Point mutants of a minibinder against a Listeria seeligeri LapB repeat-containing protein

The target was a LapB repeat-containing protein from Listeria seeligeri, represented by a sequence that may cover only part of the full protein. The site considered here consisted mostly of loops, with a few helical residues, and presented a mixture of polar, acidic and small hydrophobic side chains.

Target sequence: MTLNSVNSDGVAANPVTVTVTVEKAPAPVITADNTISYPKNSTVDTQQFYTDVSATTDDGSPITSDFDTVVDFATPGDYTVTLNSVNSDGVAANPVTVTVTVEKAPAPVITAD

Starting sequence of the 65-residue minibinder: SVVFSDAQIEFLRTLEAQFLNALRKFLDAGGTDPELEARVIRSRDEFMSQSATFVQKARERQQQQ

The predicted pose of the binder on its target:
């Protein structure tokens, strides 16, 4: 006679809470164009900038950047803007940089006579 | 309780700073420029939406304990 006790009757004595809180989701991956140019005195806000450089993340996590504080549209030159993202588990993406160029005004056309 | 990572805190602080900066520019220009007003509204909505998402996700993790 086998055993008279079958312990697989599924009694829910299992402290089921197999604790699984295990691993956070992978970090987001930011994709964006590496460079972009705007004329001097452009009026581009941060959301338009993300559209212009196709800034996205592979998991839909949101993006922030220092665009508003770094780029001075009154001063021609190159500016380095850093994009950051974080997922809902708190894992940060590797930052991505975009070089924003503010162009000089076009030189006047000089025609003799 | 709700716990945010350092990265989440910095992310939300950046959005908050963007909202406050847009608001200051709008008020400094006299509080009537419709383009500046739109920037205030967009940045406010972004900050509020992301804050709510982070809180909701943290609560969902807590409820799965």
């Amino acid at each position: 006679m086998t055993l008279n006790s079958v312990n697989s009757d599924g009694v829910a004595a299992n402290p089921v809470t197999v604790t699984v809180t295990v691993e956070k989701a992978p970090a987001p991956v930011i994709t964006a164009d590496n460079t972009i140019s705007y004329p001097k005195n452009s009026t581009v806000d941060t959301q338009q900038f993300y559209t212009d450089v196709s800034a996205t993340t592979d998991d839909g996590s949101p993006i922030t950047s220092d665009f508003d504080t770094v780029v001075d549209f009154a001063t021609p030159g190159d500016y380095t803007v850093t994009l950051n993202s974080v997922n809902s588990d708190g894992v940060a993406a590797n930052p991505v940089t975009v070089t924003v160029t503010v162009e000089k005004a076009p030189a006047p056309v000089i025609t003799a006579d | 309780s709700v716990v945010f990572s350092d990265a989440q805190i910095e992310f939300l602080r950046t959005l908050e700073a963007q909202f406050l900066n847009a608001l200051r520019k709008f008020l400094d220009a006299g509080g009537t420029d419709p383009e500046l007003e739109a920037r205030v509204i967009r940045s406010r909505d972004e900050f509020m939406s992301q804050s709510a998402t982070f809180v909701q996700k943290a609560r969902e993790r807590q409820q799965q304990q």

All structures and effects on binding described here were computed, and none was measured. Each mutant was made from the best design so far, termed the reference, and compared with it. The first reference was the starting design, which could not be placed on the target with confidence.

Between the reference and the R39->H mutant, neither was predicted to be the better binder. Neither had a reliable position on the target, so no contacts could be assigned to the arginine or histidine at this position in helix 2. R39 was retained.

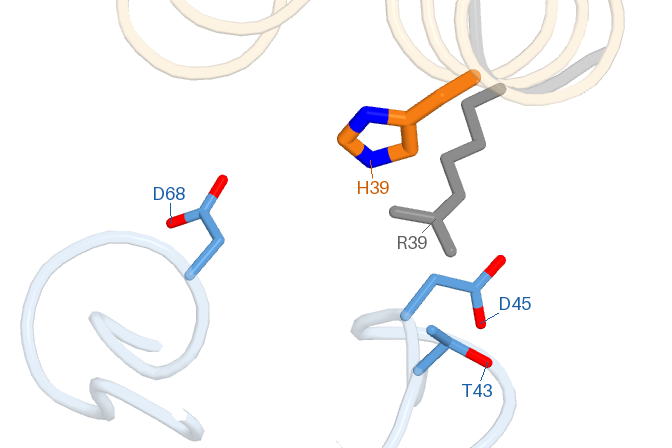
R39->H near target T43, D45 and D68, with the old side chain in gray, the new one in orange and target residues in blue. Each close-up shows one of several predicted models, with close polar atoms joined by dashes; a bond that most other predictions lack is treated as absent in the text.

Against the reference, R61->K likely tied on predicted binding. The mutation preserved a positive charge late in helix 2, but the binding mode remained uncertain and the lysine was not adopted.

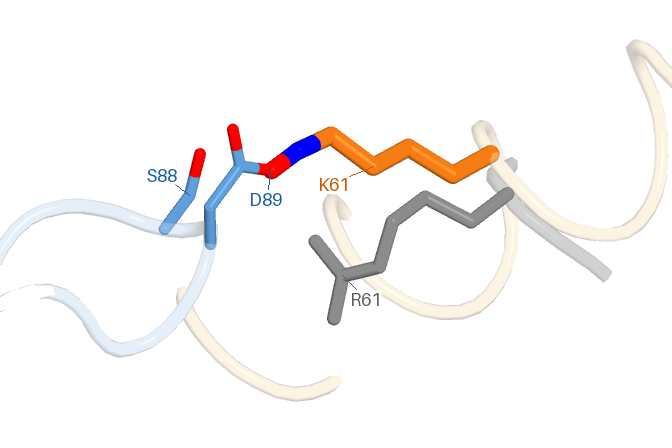
R61->K with target S88 and D89.

Computed binding after R42->K was on par with that of the reference. This conservative exchange in helix 2 also left the complex poorly defined, with no contacts to interpret, and R42 stayed.

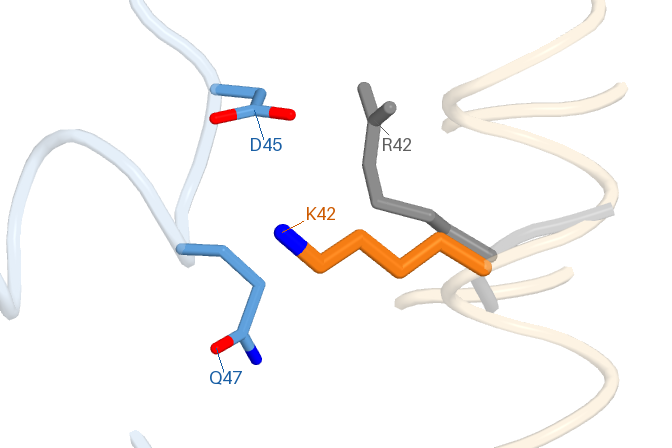
R42->K with target D45 and Q47.

According to the prediction, R39->S made the binder no better or worse at holding the target. Replacing a long cationic side chain with a small hydroxyl-bearing one did not settle the binder's placement, and the reference stood. A tie between such uncertain complexes said little about what the position would need in a formed interface.

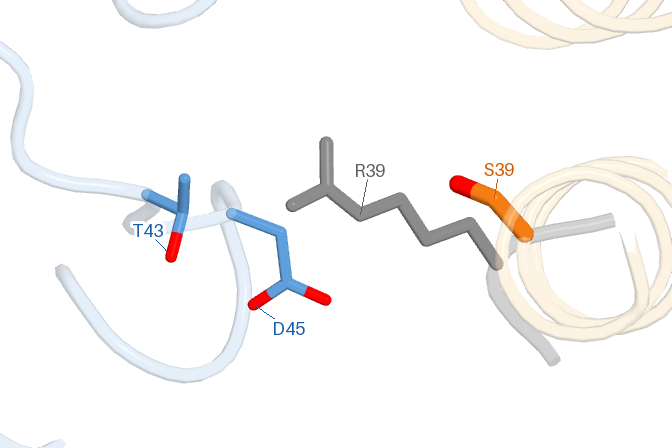
R39->S with target T43 and D45.

With Q18->N, the binder was predicted to hold the target more firmly. The glutamine design had lacked a dependable placement, whereas the mutant had one, with N18 in helix 1 hydrogen-bonded to the backbone of target S65. Asparagine carries the same amide on a side chain shorter by one methylene, which may have suited the distance to that loop. This mutant became the reference.

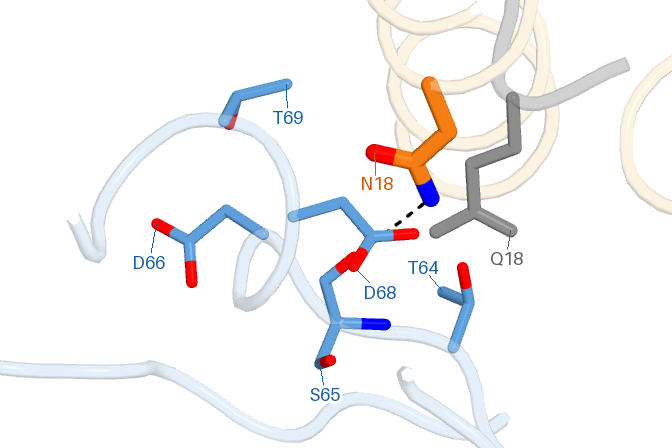
Q18->N with target T64, S65, D66, D68 and T69.

Predicted affinity was severely compromised by R39->A. In the reference, binder R39 rested against target D45, but with alanine the binder could no longer be positioned reliably. Truncation probably removed both packing surface and a positive charge beside an acidic residue. The earlier histidine and serine ties had occurred when there was no defined interface to lose. R39 was kept.

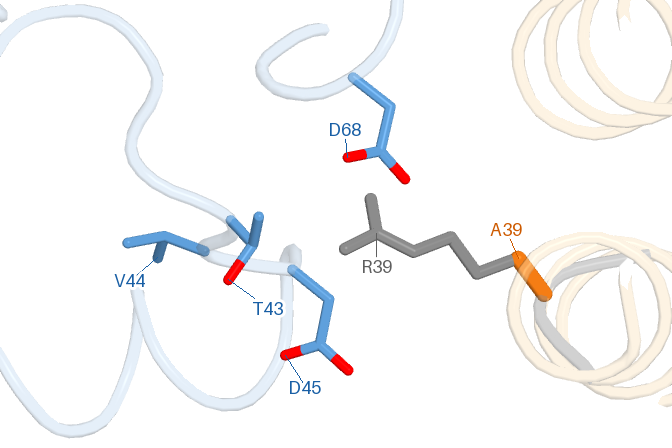
R39->A overlaid on the reference pose, with target T43, V44, D45 and D68.

Of the reference and the N21->E mutant, the better predicted binder was by far the reference. Binder N21, in helix 1, had formed a hydrogen bond to the backbone of target D68 and lain against T69, while the mutant had no trustworthy placement. Glutamate cannot donate a side-chain hydrogen bond when charged and may also have been repelled by D68. It was rejected.

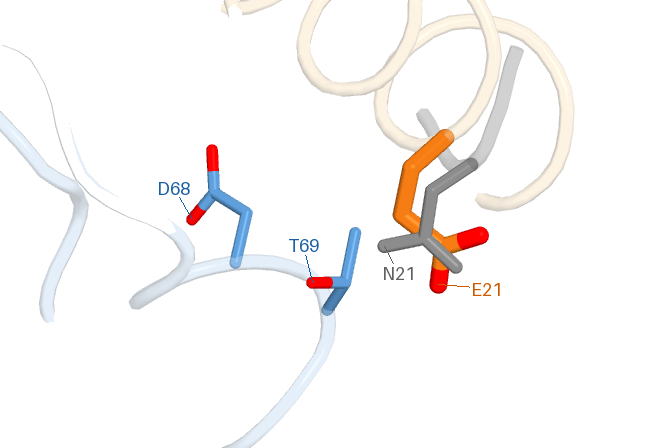
N21->E with target D68 and T69.

Against the reference, R39->E likely lost on predicted binding, and by a wide margin. The arginine's contact with target D45 gave way to an ill-defined complex. Reversing the charge plausibly set carboxylate against carboxylate, although the alanine result suggested that losing arginine was damaging in itself. The reference was unchanged.

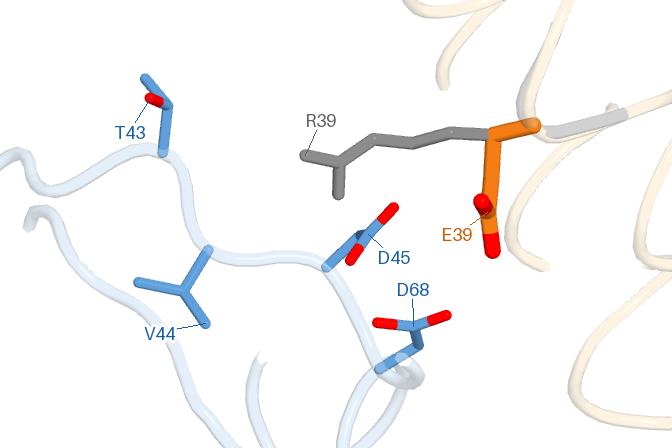
R39->E overlaid on the reference pose, with target T43, V44, D45 and D68.

Modelled binding after A7->W was much worse than that of the reference. Binder A7, early in helix 1, had nestled against target V86 and A92, and the tryptophan mutant found no convincing orientation. A space that suited a methyl group was probably too tight for an indole ring, so A7 remained.

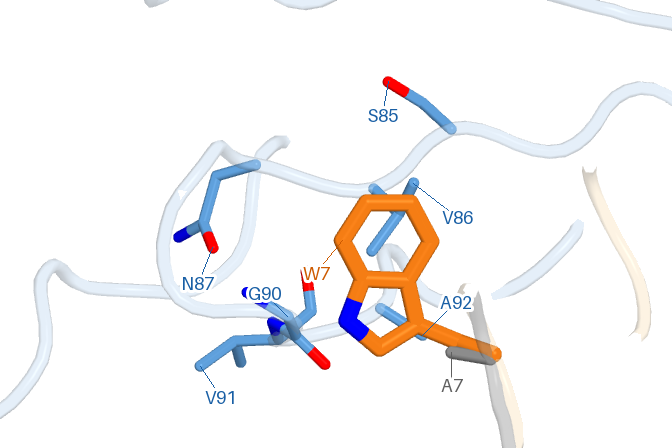
A7->W overlaid on the reference pose, with target residues including V86, G90 and A92.

According to the prediction, Q8->N made the binder far worse at holding the target. Binder Q8, in helix 1, had lain across target V86 and G90, and with asparagine the binding mode became uncertain. The same shortening that had helped at position 18 may here have left the side chain unable to reach the target loop. Q8 was retained.

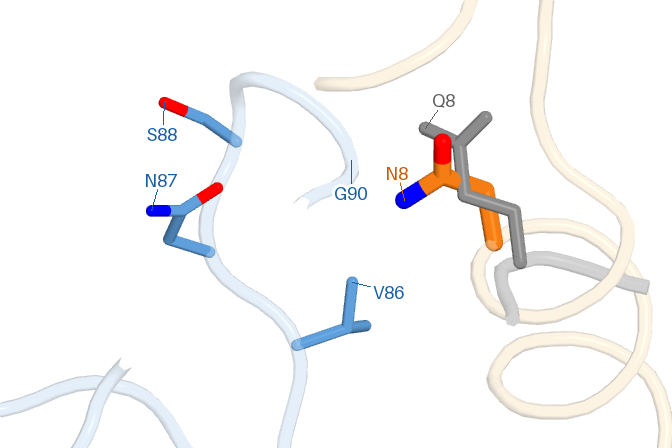
Q8->N with target V86, N87, S88 and G90.

With F54->W, the binder was expected to hold the target more firmly. Both aromatic residues at this helix 2 position packed against target V86, while binder Q8 lost its own contact with V86 in the mutant. The broader indole may have covered the valine more fully, though the contacts alone did not explain the gain. The mutant, carrying N18 and W54, became the reference.

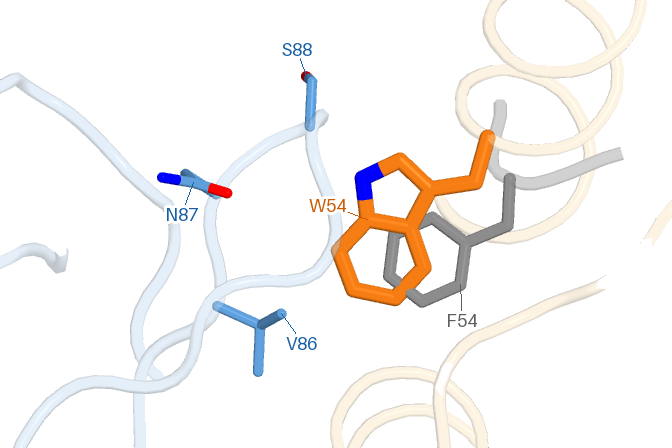
F54->W with target V86, N87 and S88.

Computed affinity was heavily compromised by E46->W. Binder E46, in helix 2, had only grazed target Q47 and I63, yet the mutant could not be docked with confidence. The loss of such light contacts seemed a less likely cause than a lack of room for tryptophan. The mutation was discarded.

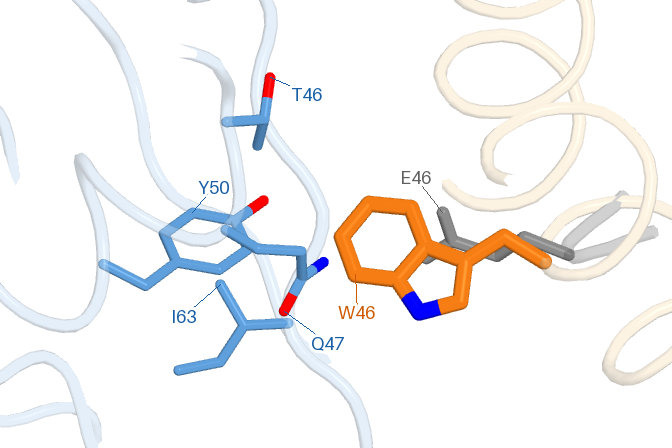
E46->W overlaid on the reference pose, with target T46, Q47, Y50 and I63.

Of the reference and the T14->S mutant, the better predicted binder was the mutant. Binder T14, in helix 1, had pressed against target T64 and S65. Serine gave up the S65 contact but kept the packing with T64 and added a hydrogen bond to it, and binder W54 gained contact with target S88. Removing the methyl branch may have freed the hydroxyl to orient toward T64. S14 was carried forward in the new reference.

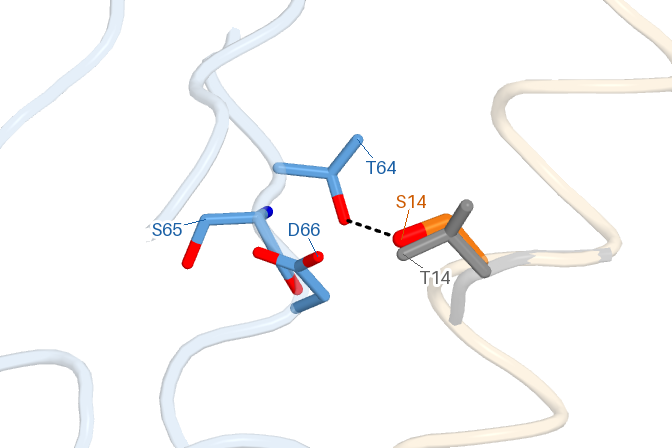
T14->S with target T64, S65 and D66.

Against the reference, N18->H likely lost heavily on predicted binding. Histidine formed a hydrogen bond to target D68 in place of the asparagine's bond to the S65 backbone. Elsewhere, binder N21 came away from target T69, and binder K25 and R39 lost their hydrogen bonds to the backbones of target D68 and T43, respectively. The bulkier ring may have shifted the binder enough to disturb both helices. N18 was kept.

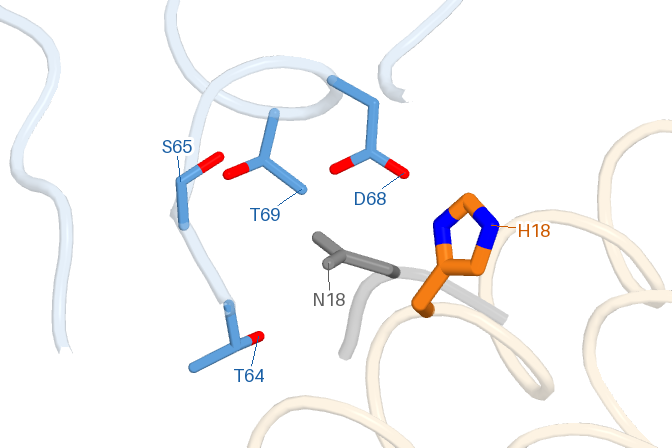
N18->H with target T64, S65, D68 and T69.

Predicted binding after A17->G was about level with that of the reference. Neither residue at this helix 1 position touched the target consistently. Contact between binder W54 and target S88 disappeared without evident cost, and glycine's usual tendency to weaken helices did not show in the outcome. A17 stayed.

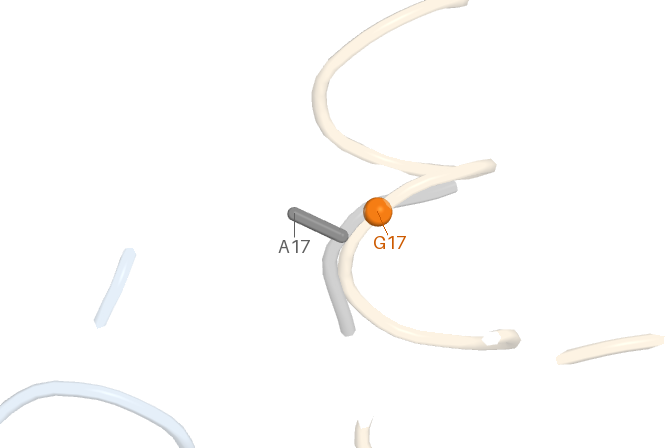
A17->G, with no target residue close enough to be drawn.

According to the prediction, F4->L made the binder better at holding the target. Position 4 lay in the loop before helix 1, where neither phenylalanine nor leucine made a lasting target contact, and binder W54 again lost contact with target S88. The contacts therefore did not account for the gain, although an effect on the binder's own structure was possible. The mutation was adopted.

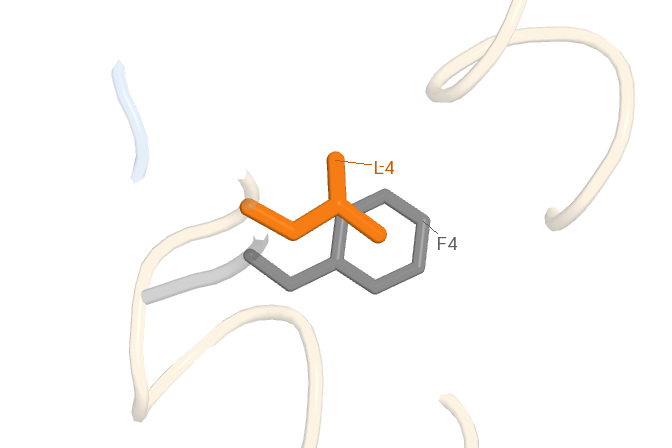
F4->L, with no target residue near enough to be shown.

The best design overall combined F4->L, T14->S, Q18->N and F54->W. It was predicted to bind far better than the starting design, and its interface was modelled with confidence.

Final sequence: SVVLSDAQIEFLRSLEANFLNALRKFLDAGGTDPELEARVIRSRDEFMSQSATWVQKARERQQQQ

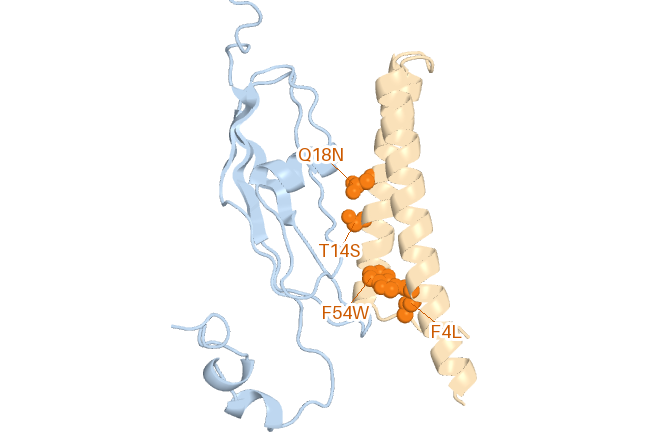
The final complex, with the target in pale blue, the binder in pale orange and the side chains that differ from the start as orange spheres.

Taken together, the predictions favored a binder that combined hydrogen bonds to the target's backbone with aromatic packing on its small hydrophobic residues. Along target T64 to T69, this meant short polar side chains in helix 1, with binder S14 bonded to T64, N18 to the S65 backbone and N21 to the D68 backbone, which the longer K25 also reached. Beside target D45, the favored design placed positive charge, with binder R39 lying against the aspartate and bonding to the T43 backbone, and R42 forming a salt bridge with D45.

Around target V86, the predictions preferred a small residue at binder position 7, glutamine at 8 and tryptophan at 54. Binder Q8 and R61 bonded to the backbone of target S88, and binder S5 to that of G90. Binder F11 spanned target P62, I63, T64, S85 and V86, and binder Q50 lay against P62. The roles of S5, F11, K25 and Q50 rested on the modelled structure alone, as did those of R42 and R61, which were varied only before the interface was defined. Leucine was favored at position 4 for reasons that remained unclear. The changes predicted to be worth avoiding were tryptophan at 7 or 46, shortening of Q8, the larger glutamine or histidine at 18, glutamate at 21 or 39 near the target's aspartates, and removal of the R39 side chain from a formed interface.